User: The target is a DNA-binding protein from Burkholderiales.
Target sequence: MTDDLARELNEQFVQQFGPILSSAELVKALGYSSMAAYRQAITRDTVPVPLFQIRNRRGRFALARDVAIWLSEQRRSATMGGSARSTNDAK
Starting nanobody: QVQLQESGGGLVQAGGSLRLSCAASGNSISTKYMGWYRQAPGKEREFVAGIHLFATDYADSVKGRFTISRDNAKNTVYLQMNSLKPEDTAVYYCAALDLPEGKVYWGQGTQVTVSS

Predicted starting complex, target first:
């Protein structure tokens, strides 16, 4: 089961966006600088959550729960479990 | 890429309030996951509060007392700390997670000291 942060984030995303996020919502939620950057990530297969298509709807979609899980993992990684402060070099 | 500068720390009596600010420069914070973390002497750094878009989350120890907020026009994140306790004494750090890659940027920290 996911941790409490992922559950709480999912509840907030579902309340605001619904259980399925559209491309416009994903650009914002995943932190892309533009729709173009997001489309490039799709082409490169680097979007960090599963994407799917829906019959008779344009674009790609993702589950709010998958975005929430991913986001909670980014938060946890910031502390690195070992409490190291890190950017891309030793501190 | 993004530089973070905390301010607003200081000495306050228990029960008091402080408002921390984290001014960002070099890049916009509007698409980033922004957080406050703290580290007391001899302890590990711990999560305090985070904000991304409309979504917020708090450590259990601060729920109901602390409020994170963001002003995208000023490129600044705030932590309103109410009902402060001596155990809230720590250096408070602002963090920016540059999504989607998750690279973390840290501020230099601001000291909060709560006396009883």
């Amino acid at each position: 089961m996911t941790d409490d942060l992922a559950r709480e984030l999912n509840e907030q995303f579902v309340q605001q966006f619904g259980p399925i996020l559209s491309s416009a919502e994903l650009v914002k939620a995943l932190g892309y600088s533009s729709m173009a950057a997001y489309r490039q990530a799709i082409t490169r297969d680097t979007v960090p959550v599963p994407l799917f298509q829906i019959r008779n709807r344009r674009g790609r979609f993702a589950l709010a729960r998958d975005v929430a899980i991913w986001l909670s993992e980014q938060r946890r990684s910031a502390t690195m479990g070992g409490s190291a402060r890190s950017t891309n070099d030793a501190k | 890429q993004v530089q973070l500068q905390e301010s607003g720390g200081g000495l306050v009596q228990a029960g008091g309030s402080l408002r921390l600010s984290c001014a960002a420069s070099g890049n916009s914070i509007s698409t980033k996951y922004m957080g406050w973390y703290r580290q007391a002497p001899g302890k590990e750094r711990e999560f305090v509060a985070g904000i991304h878009l409309f979504a917020t989350d708090y450590a259990d120890s601060v729920k109901g007392r602390f409020t994170i907020s963001r002003d995208n026009a000023k490129n600044t994140v705030y932590l309103q700390m109410n009902s402060l306790k001596p155990e809230d004494t720590a250096v408070y750090y602002c963090a920016a997670l540059d999504l989607p890659e998750g690279k973390v940027y840290w501020g230099q920290g601001t000291q909060v000291t709560v006396s009883s």
The structures and binding effects discussed here are all computed; none has been measured. Round one makes two swaps in CDR3, L97->Y and Y105->K. What do they do?

Model: Counting residues sequentially along each chain, the binder's L97 lies against the target's Q74 and A78, while Y105 only grazes target T87. With both swaps, the design ranks far lower, so the working design stays as it was. The model can't place the new version reliably, leaving no new contacts to read. Tyrosine is bulkier and more polar than leucine, which may suit this spot poorly, but the lysine could equally be to blame.

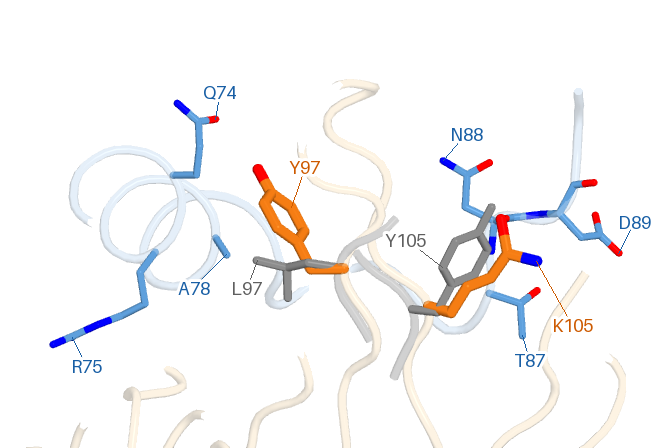
L97->Y and Y105->K in close-up, with old side chains gray, new ones orange and target residues, including Q74, A78 and T87, in blue. Here and below, any dashes link polar atoms that lie close in one sampled model; the discussion ignores those that don't recur across predictions.

User: Next, D57->S in CDR2, with P100->K and K103->L in CDR3?

Model: D57 touches the target's L5 and forms a salt bridge with its R75, though it also sits near the like-charged E8. P100 rests on target Y32, P48 and W70, and K103 has only a glancing contact with T87. The trio is expected to hurt binding badly, and it is dropped. No dependable placement comes back. One plausible factor is that serine has no charge to pair with R75, but three swaps at once hide their separate effects.

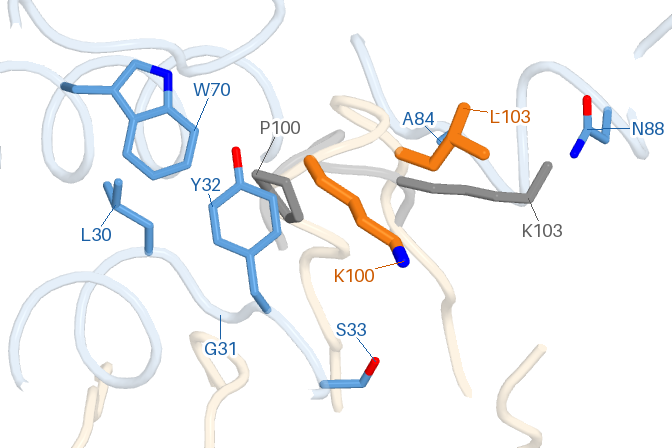
P100->K and K103->L in close-up, near target residues Y32, W70 and N88.

User: What if two neighbours in CDR2 change, L53->F and F54->L?

Model: In the working design, L53 sits against the target's F17, K28 and A29, and F54 against Q12, F13, Q16 and F17. The swapped pair is much less likely to bind, by the model, and isn't kept. Its position on the target is unresolved. Both positions stay greasy, so simple chemistry doesn't account for the size of the drop.

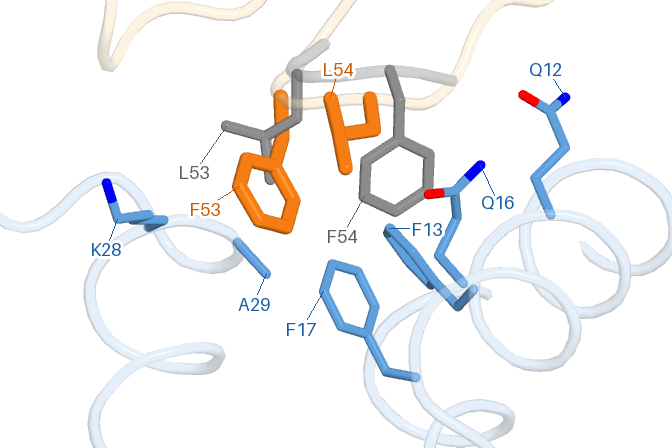
L53->F and F54->L in close-up, beside target residues F13, F17, K28 and A29.

User: And two tyrosines in CDR3, L97->Y with L99->Y?

Model: L97 covers the target's Q74 and A78; L99 meets W70 and Q74. This version falls far down the predicted ranking, and the working design is unchanged. The model finds no trustworthy arrangement for it. Two larger side chains, each carrying a polar hydroxyl, may fit poorly where compact leucines sat, though the pair doesn't show which matters more.

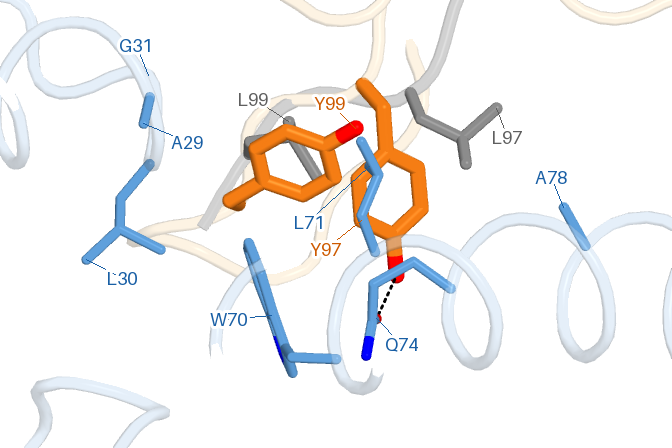
L97->Y and L99->Y in close-up, near target residues W70, Q74 and A78.

User: Then try L53->M and F54->S in CDR2, plus L99->W in CDR3.

Model: L53 touches target F17, K28 and A29, F54 reaches Q12, F13, Q16 and F17, and L99 contacts W70 and Q74. Together, the swaps are predicted to hurt severely, so they go no further. Again the modelled complex is too uncertain to interpret. Small, polar serine is likely a weak replacement for phenylalanine beside the target's F13 and F17, but the other two swaps may contribute.

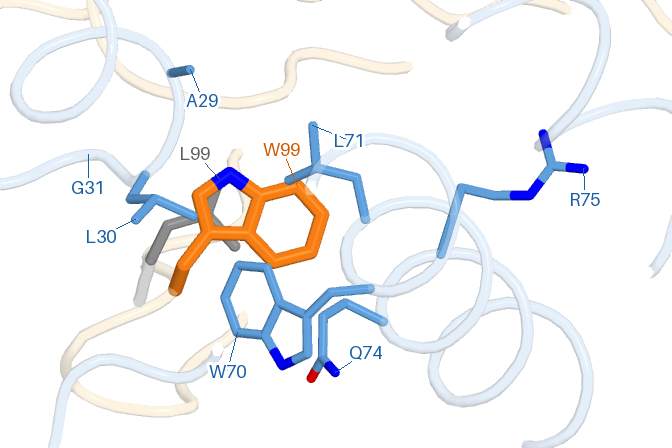
L99->W in close-up, near target residues W70, L71 and Q74.

User: How about one swap in each CDR: T31->N, A55->L and V104->W?

Model: T31 makes slight contact with the target's G31, A55 touches Q12, and V104 touches A78. This combination ranks higher and becomes the working design. N31's side chain now hydrogen-bonds to the backbone of target G31. L55 spreads over L9, Q12 and F13, while W104 covers R75 and A78 and hydrogen-bonds to S77. The binder also shifts, and L99 gains L30 and G31. Larger side chains covering more of the target probably help, but the round can't divide the credit among the three.

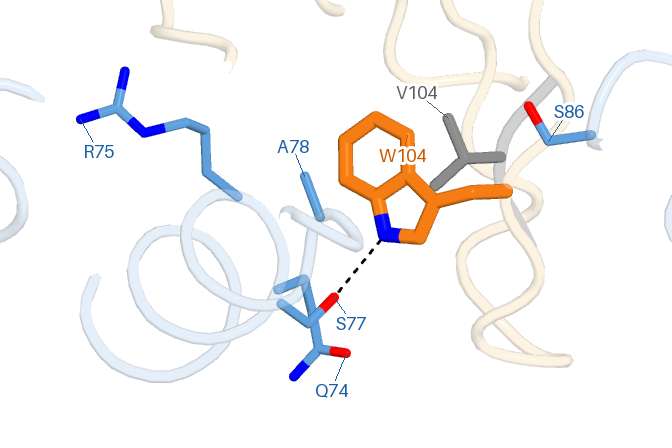
V104->W in close-up, beside target residues R75, S77 and A78.

User: From there, what about three CDR2 swaps, H52->K, F54->S and L55->Q?

Model: H52's side chain hydrogen-bonds to the backbone of target K28 and A29 and rests on L71. F54 lies over Q12, F13, Q16 and F17, and L55 over L9, Q12 and F13. Predicted binding drops steeply, so all three are discarded. There is no reliable pose to compare. Two greasy side chains have become polar against a largely greasy patch, a likely handicap, although H52->K could also matter.

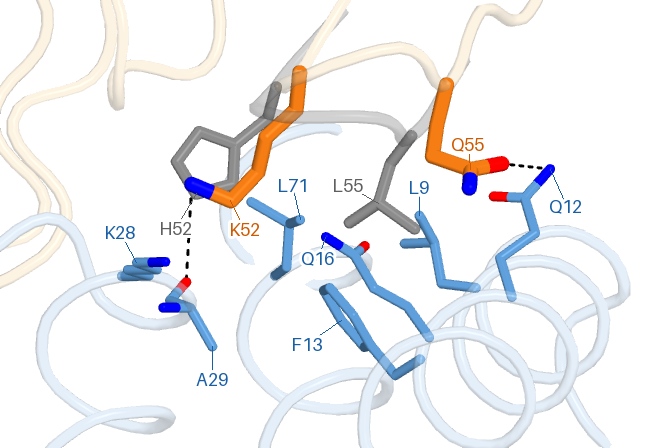
H52->K and L55->Q in close-up, near target residues L9, Q12, F13, K28 and A29.

User: Does CDR3 accept L99->W together with W104->Q?

Model: L99 now contacts the target's L30, G31, W70, L71 and Q74. W104 holds R75 and A78, with its hydrogen bond to S77. The double swap ranks much lower, and the working design stands. This time the placement is readable: W99 keeps W70, L71 and Q74 but loses L30 and G31, while Q104 keeps only A78. The smaller contact area is a reasonable explanation, shared between the two positions.

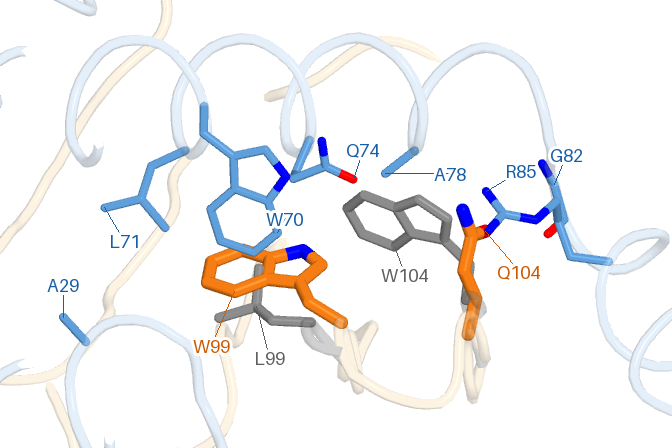
L99->W and W104->Q in close-up, near target residues W70, L71, Q74 and A78.

User: Next is L53->Y in CDR2 with L99->T in CDR3.

Model: L53 currently touches target K28 and A29, and L99 spans L30, G31, W70, L71 and Q74. By the model, the new version is far less likely to bind, and it is set aside. Y53 keeps only K28. T99's side chain gains a hydrogen bond to the backbone of L30 and touches Y32, but loses G31, L71 and Q74. The binder shifts too. Threonine is smaller and more polar than leucine, so one new hydrogen bond may not repay the lost greasy contact.

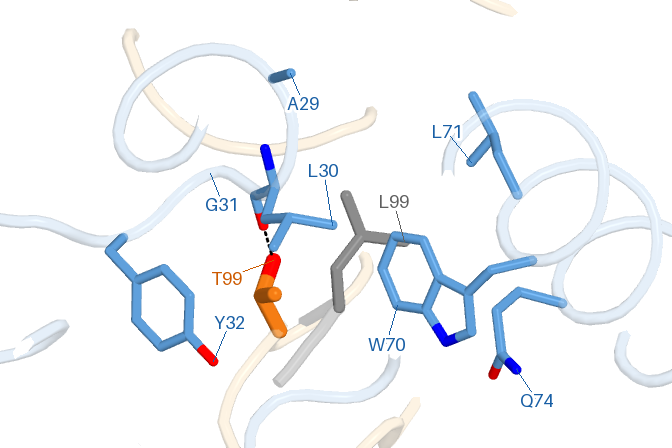
L99->T in close-up, near target residues L30, Y32, W70, L71 and Q74.

User: What follows from L55->V and D57->Y, both in CDR2?

Model: L55 covers the target's L9, Q12 and F13; D57 touches L5 and pairs its charge with R75. The two swaps are expected to hurt a great deal, and neither is carried forward. The model offers no settled arrangement. Tyrosine lacks the negative charge that D57 presents to R75, which may be part of the cause, while valine is also smaller than leucine.

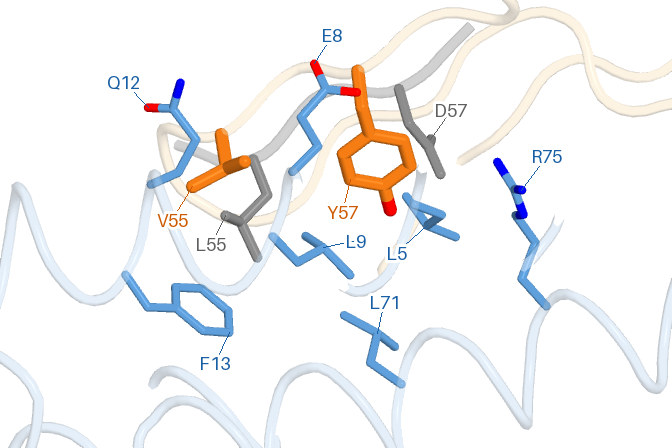
L55->V and D57->Y in close-up, near target residues L5, L9, F13 and R75.

User: Now L53->F again, this time with F54->M.

Model: L53 rests on target K28 and A29, and F54 on Q12, F13, Q16 and F17. This pair ranks higher, and both swaps enter the working design. F53 keeps its old contacts and adds F13, F17 and E25, while M54 holds the same four residues as before. The broad aromatic ring at 53 likely helps by covering more greasy surface. Still, L53->F failed earlier beside F54->L in a different background, so its benefit may depend on its surroundings.

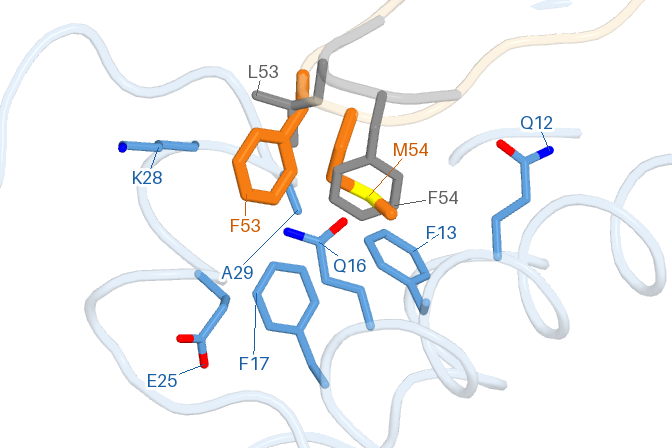
L53->F and F54->M in close-up, beside target residues F13, F17, E25, K28 and A29.

User: In CDR3, what do L99->E and W104->S do?

Model: L99 lies among the target's G31, W70, L71 and Q74, and W104 touches R75 and A78 and hydrogen-bonds to S77. The result is a large predicted loss, so the working design keeps L99 and W104. The new version can't be positioned with confidence. A negative charge is probably unwelcome beside W70 and L71, and serine is far smaller than tryptophan; their shares can't be separated.

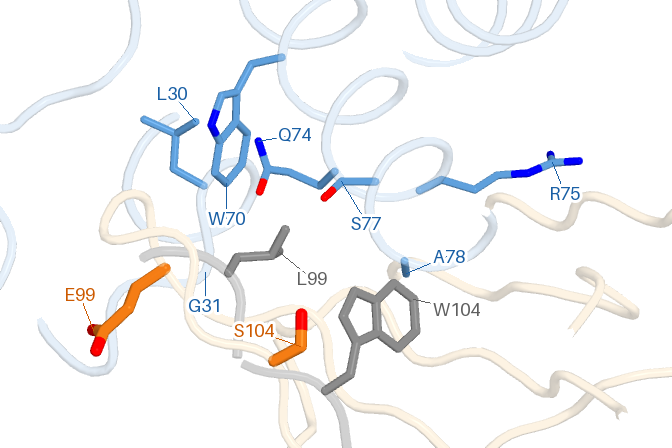
L99->E and W104->S in close-up, near target residues W70, Q74, R75, S77 and A78.

User: And L97->Q with W104->H?

Model: L97 touches target Q74, while W104 has R75, A78 and its S77 hydrogen bond. The pair ranks far lower and is rejected. Q97 does form a hydrogen bond with Q74, but H104 retains only A78, and M54 loses F13. The smaller ring at 104 may cover too little, though L97->Q changed at the same time.

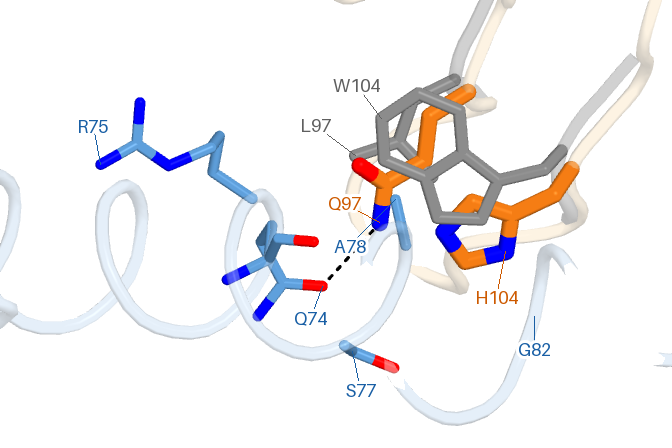
L97->Q and W104->H in close-up, near target residues Q74, R75, S77 and A78.

User: Suppose F53->L in CDR2 joins E101->L and W104->V in CDR3.

Model: F53 spans the target's F13, F17, E25, K28 and A29. E101 has no steady contact, and W104 holds R75, A78 and S77. The model expects this trio to bind much less well, so it is not adopted. L53 falls back to K28 and A29, V104 to A78 alone, and L101 still finds no steady partner. The binder shifts as well. Less coverage at 53 and 104 fits the decline, without showing which loss weighs more.

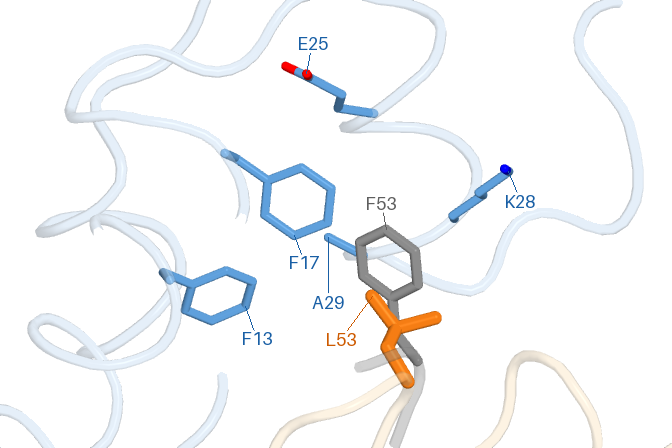
F53->L in close-up, near target residues F13, F17, E25, K28 and A29.

User: What about L55->Y and T56->Y, side by side in CDR2?

Model: L55 covers target L9, Q12 and F13, and T56 hydrogen-bonds to Q12 through its own backbone. Despite that, the swaps bring a steep predicted drop, and the working design remains. Y55 touches the same three residues, and Y56 keeps the backbone bond. Elsewhere, the binder shifts: N31 loses its hydrogen bond to G31, H52 loses L71 and F53 loses F13. Bulk from the two tyrosines may force that shift, but the contacts only partly explain so large a fall.

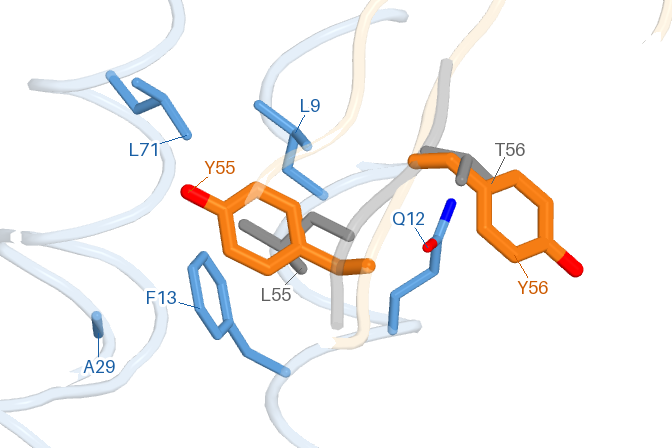
L55->Y and T56->Y in close-up, near target residues L9, Q12 and F13.

User: Next, Y33->F in CDR1 and G102->S in CDR3?

Model: Y33 lies against the target's R75, and G102 has only a marginal contact with N88. The pair is more likely to bind, by the model, so both swaps join the working design. F33 keeps R75, and S102 gains a hydrogen bond to Q74. Serine supplies a polar side chain that glycine lacks, a plausible source of the gain, though Y33->F wasn't tested separately.

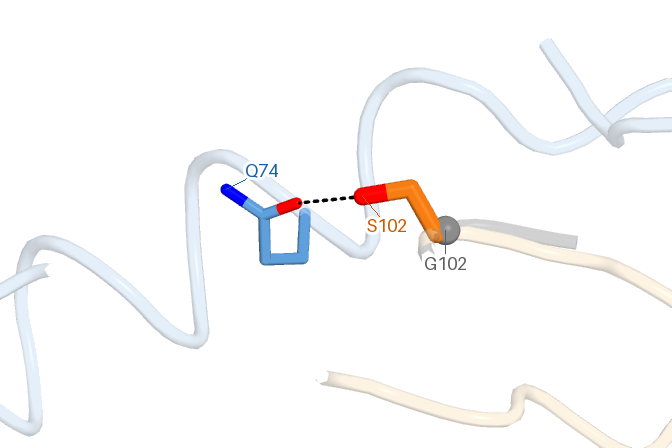
G102->S in close-up, beside target residue Q74.

User: And F53->H with M54->D in CDR2, plus P100->V in CDR3?

Model: F53 covers target F13, F17, E25, K28 and A29; M54 covers Q12, F13, Q16 and F17; P100 touches G31 and Y32. This version ranks far below the working design, which therefore stays put. No dependable pose emerges. Placing a charged aspartate near F13 and F17 is a likely problem, but histidine or valine may add to it.

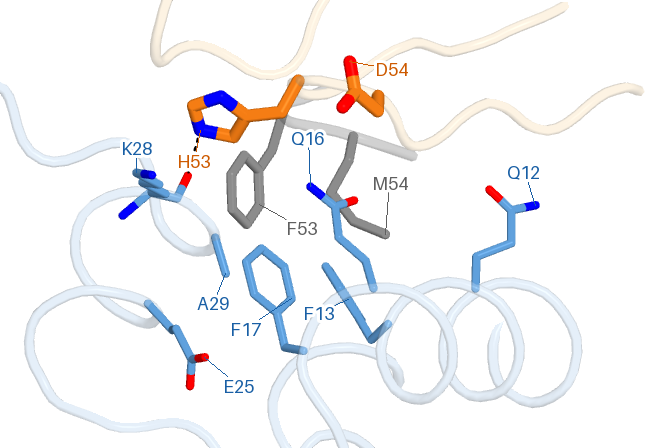
F53->H and M54->D in close-up, near target residues F13, F17, E25 and K28.

User: Which design comes out best overall?

Model: It is the working design after Y33->F and G102->S, which also carries T31->N, L53->F, F54->M, A55->L and V104->W. The model ranks it far above the starting nanobody.
Final sequence: QVQLQESGGGLVQAGGSLRLSCAASGNSISNKFMGWYRQAPGKEREFVAGIHFMLTDYADSVKGRFTISRDNAKNTVYLQMNSLKPEDTAVYYCAALDLPESKWYWGQGTQVTVSS

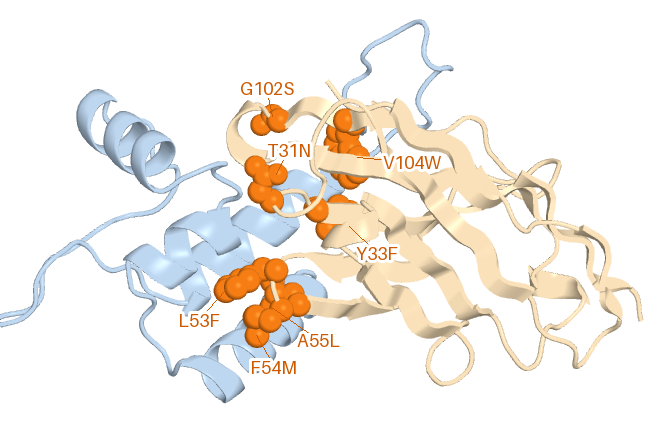
The whole final complex, with the target pale blue, the binder pale orange and the side chains that differ from the start shown as orange spheres.

User: So what does this target want from a binder?

Model: The predictions favor a greasy CDR2 ridge. At 53, a broad aromatic ring reaches the target's F13, F17 and K28; at 54, methionine works beside it; at 55, leucine covers L9 and F13. Serine or aspartate at 54 and glutamine at 55 appear only in losing versions. So do valine and tyrosine at 55, so size may matter there as well as greasiness.

Around that ridge, keep H52 for its side-chain hydrogen bonds to the backbone of K28 and A29, and D57 for its charge pairing with R75. Both losing swaps at 57 removed that charge. T56 contributes through its backbone, but keeping that bond didn't rescue the version with tyrosines at 55 and 56.

In CDR3, leucine is the best choice tried at 99, against W70 and L71; tyrosine, tryptophan, threonine and glutamate all came in losing combinations. Leucine at 97 and proline at 100 are also safer to keep. Tryptophan at 104 covers R75 and A78 and bonds to S77, while each smaller replacement ranked lower alongside other swaps. Small polar side chains seem useful at the edges, with N31 meeting the backbone of G31 and S102 meeting Q74. Because every round combined swaps, these are preferences for whole combinations, not proven effects of single residues.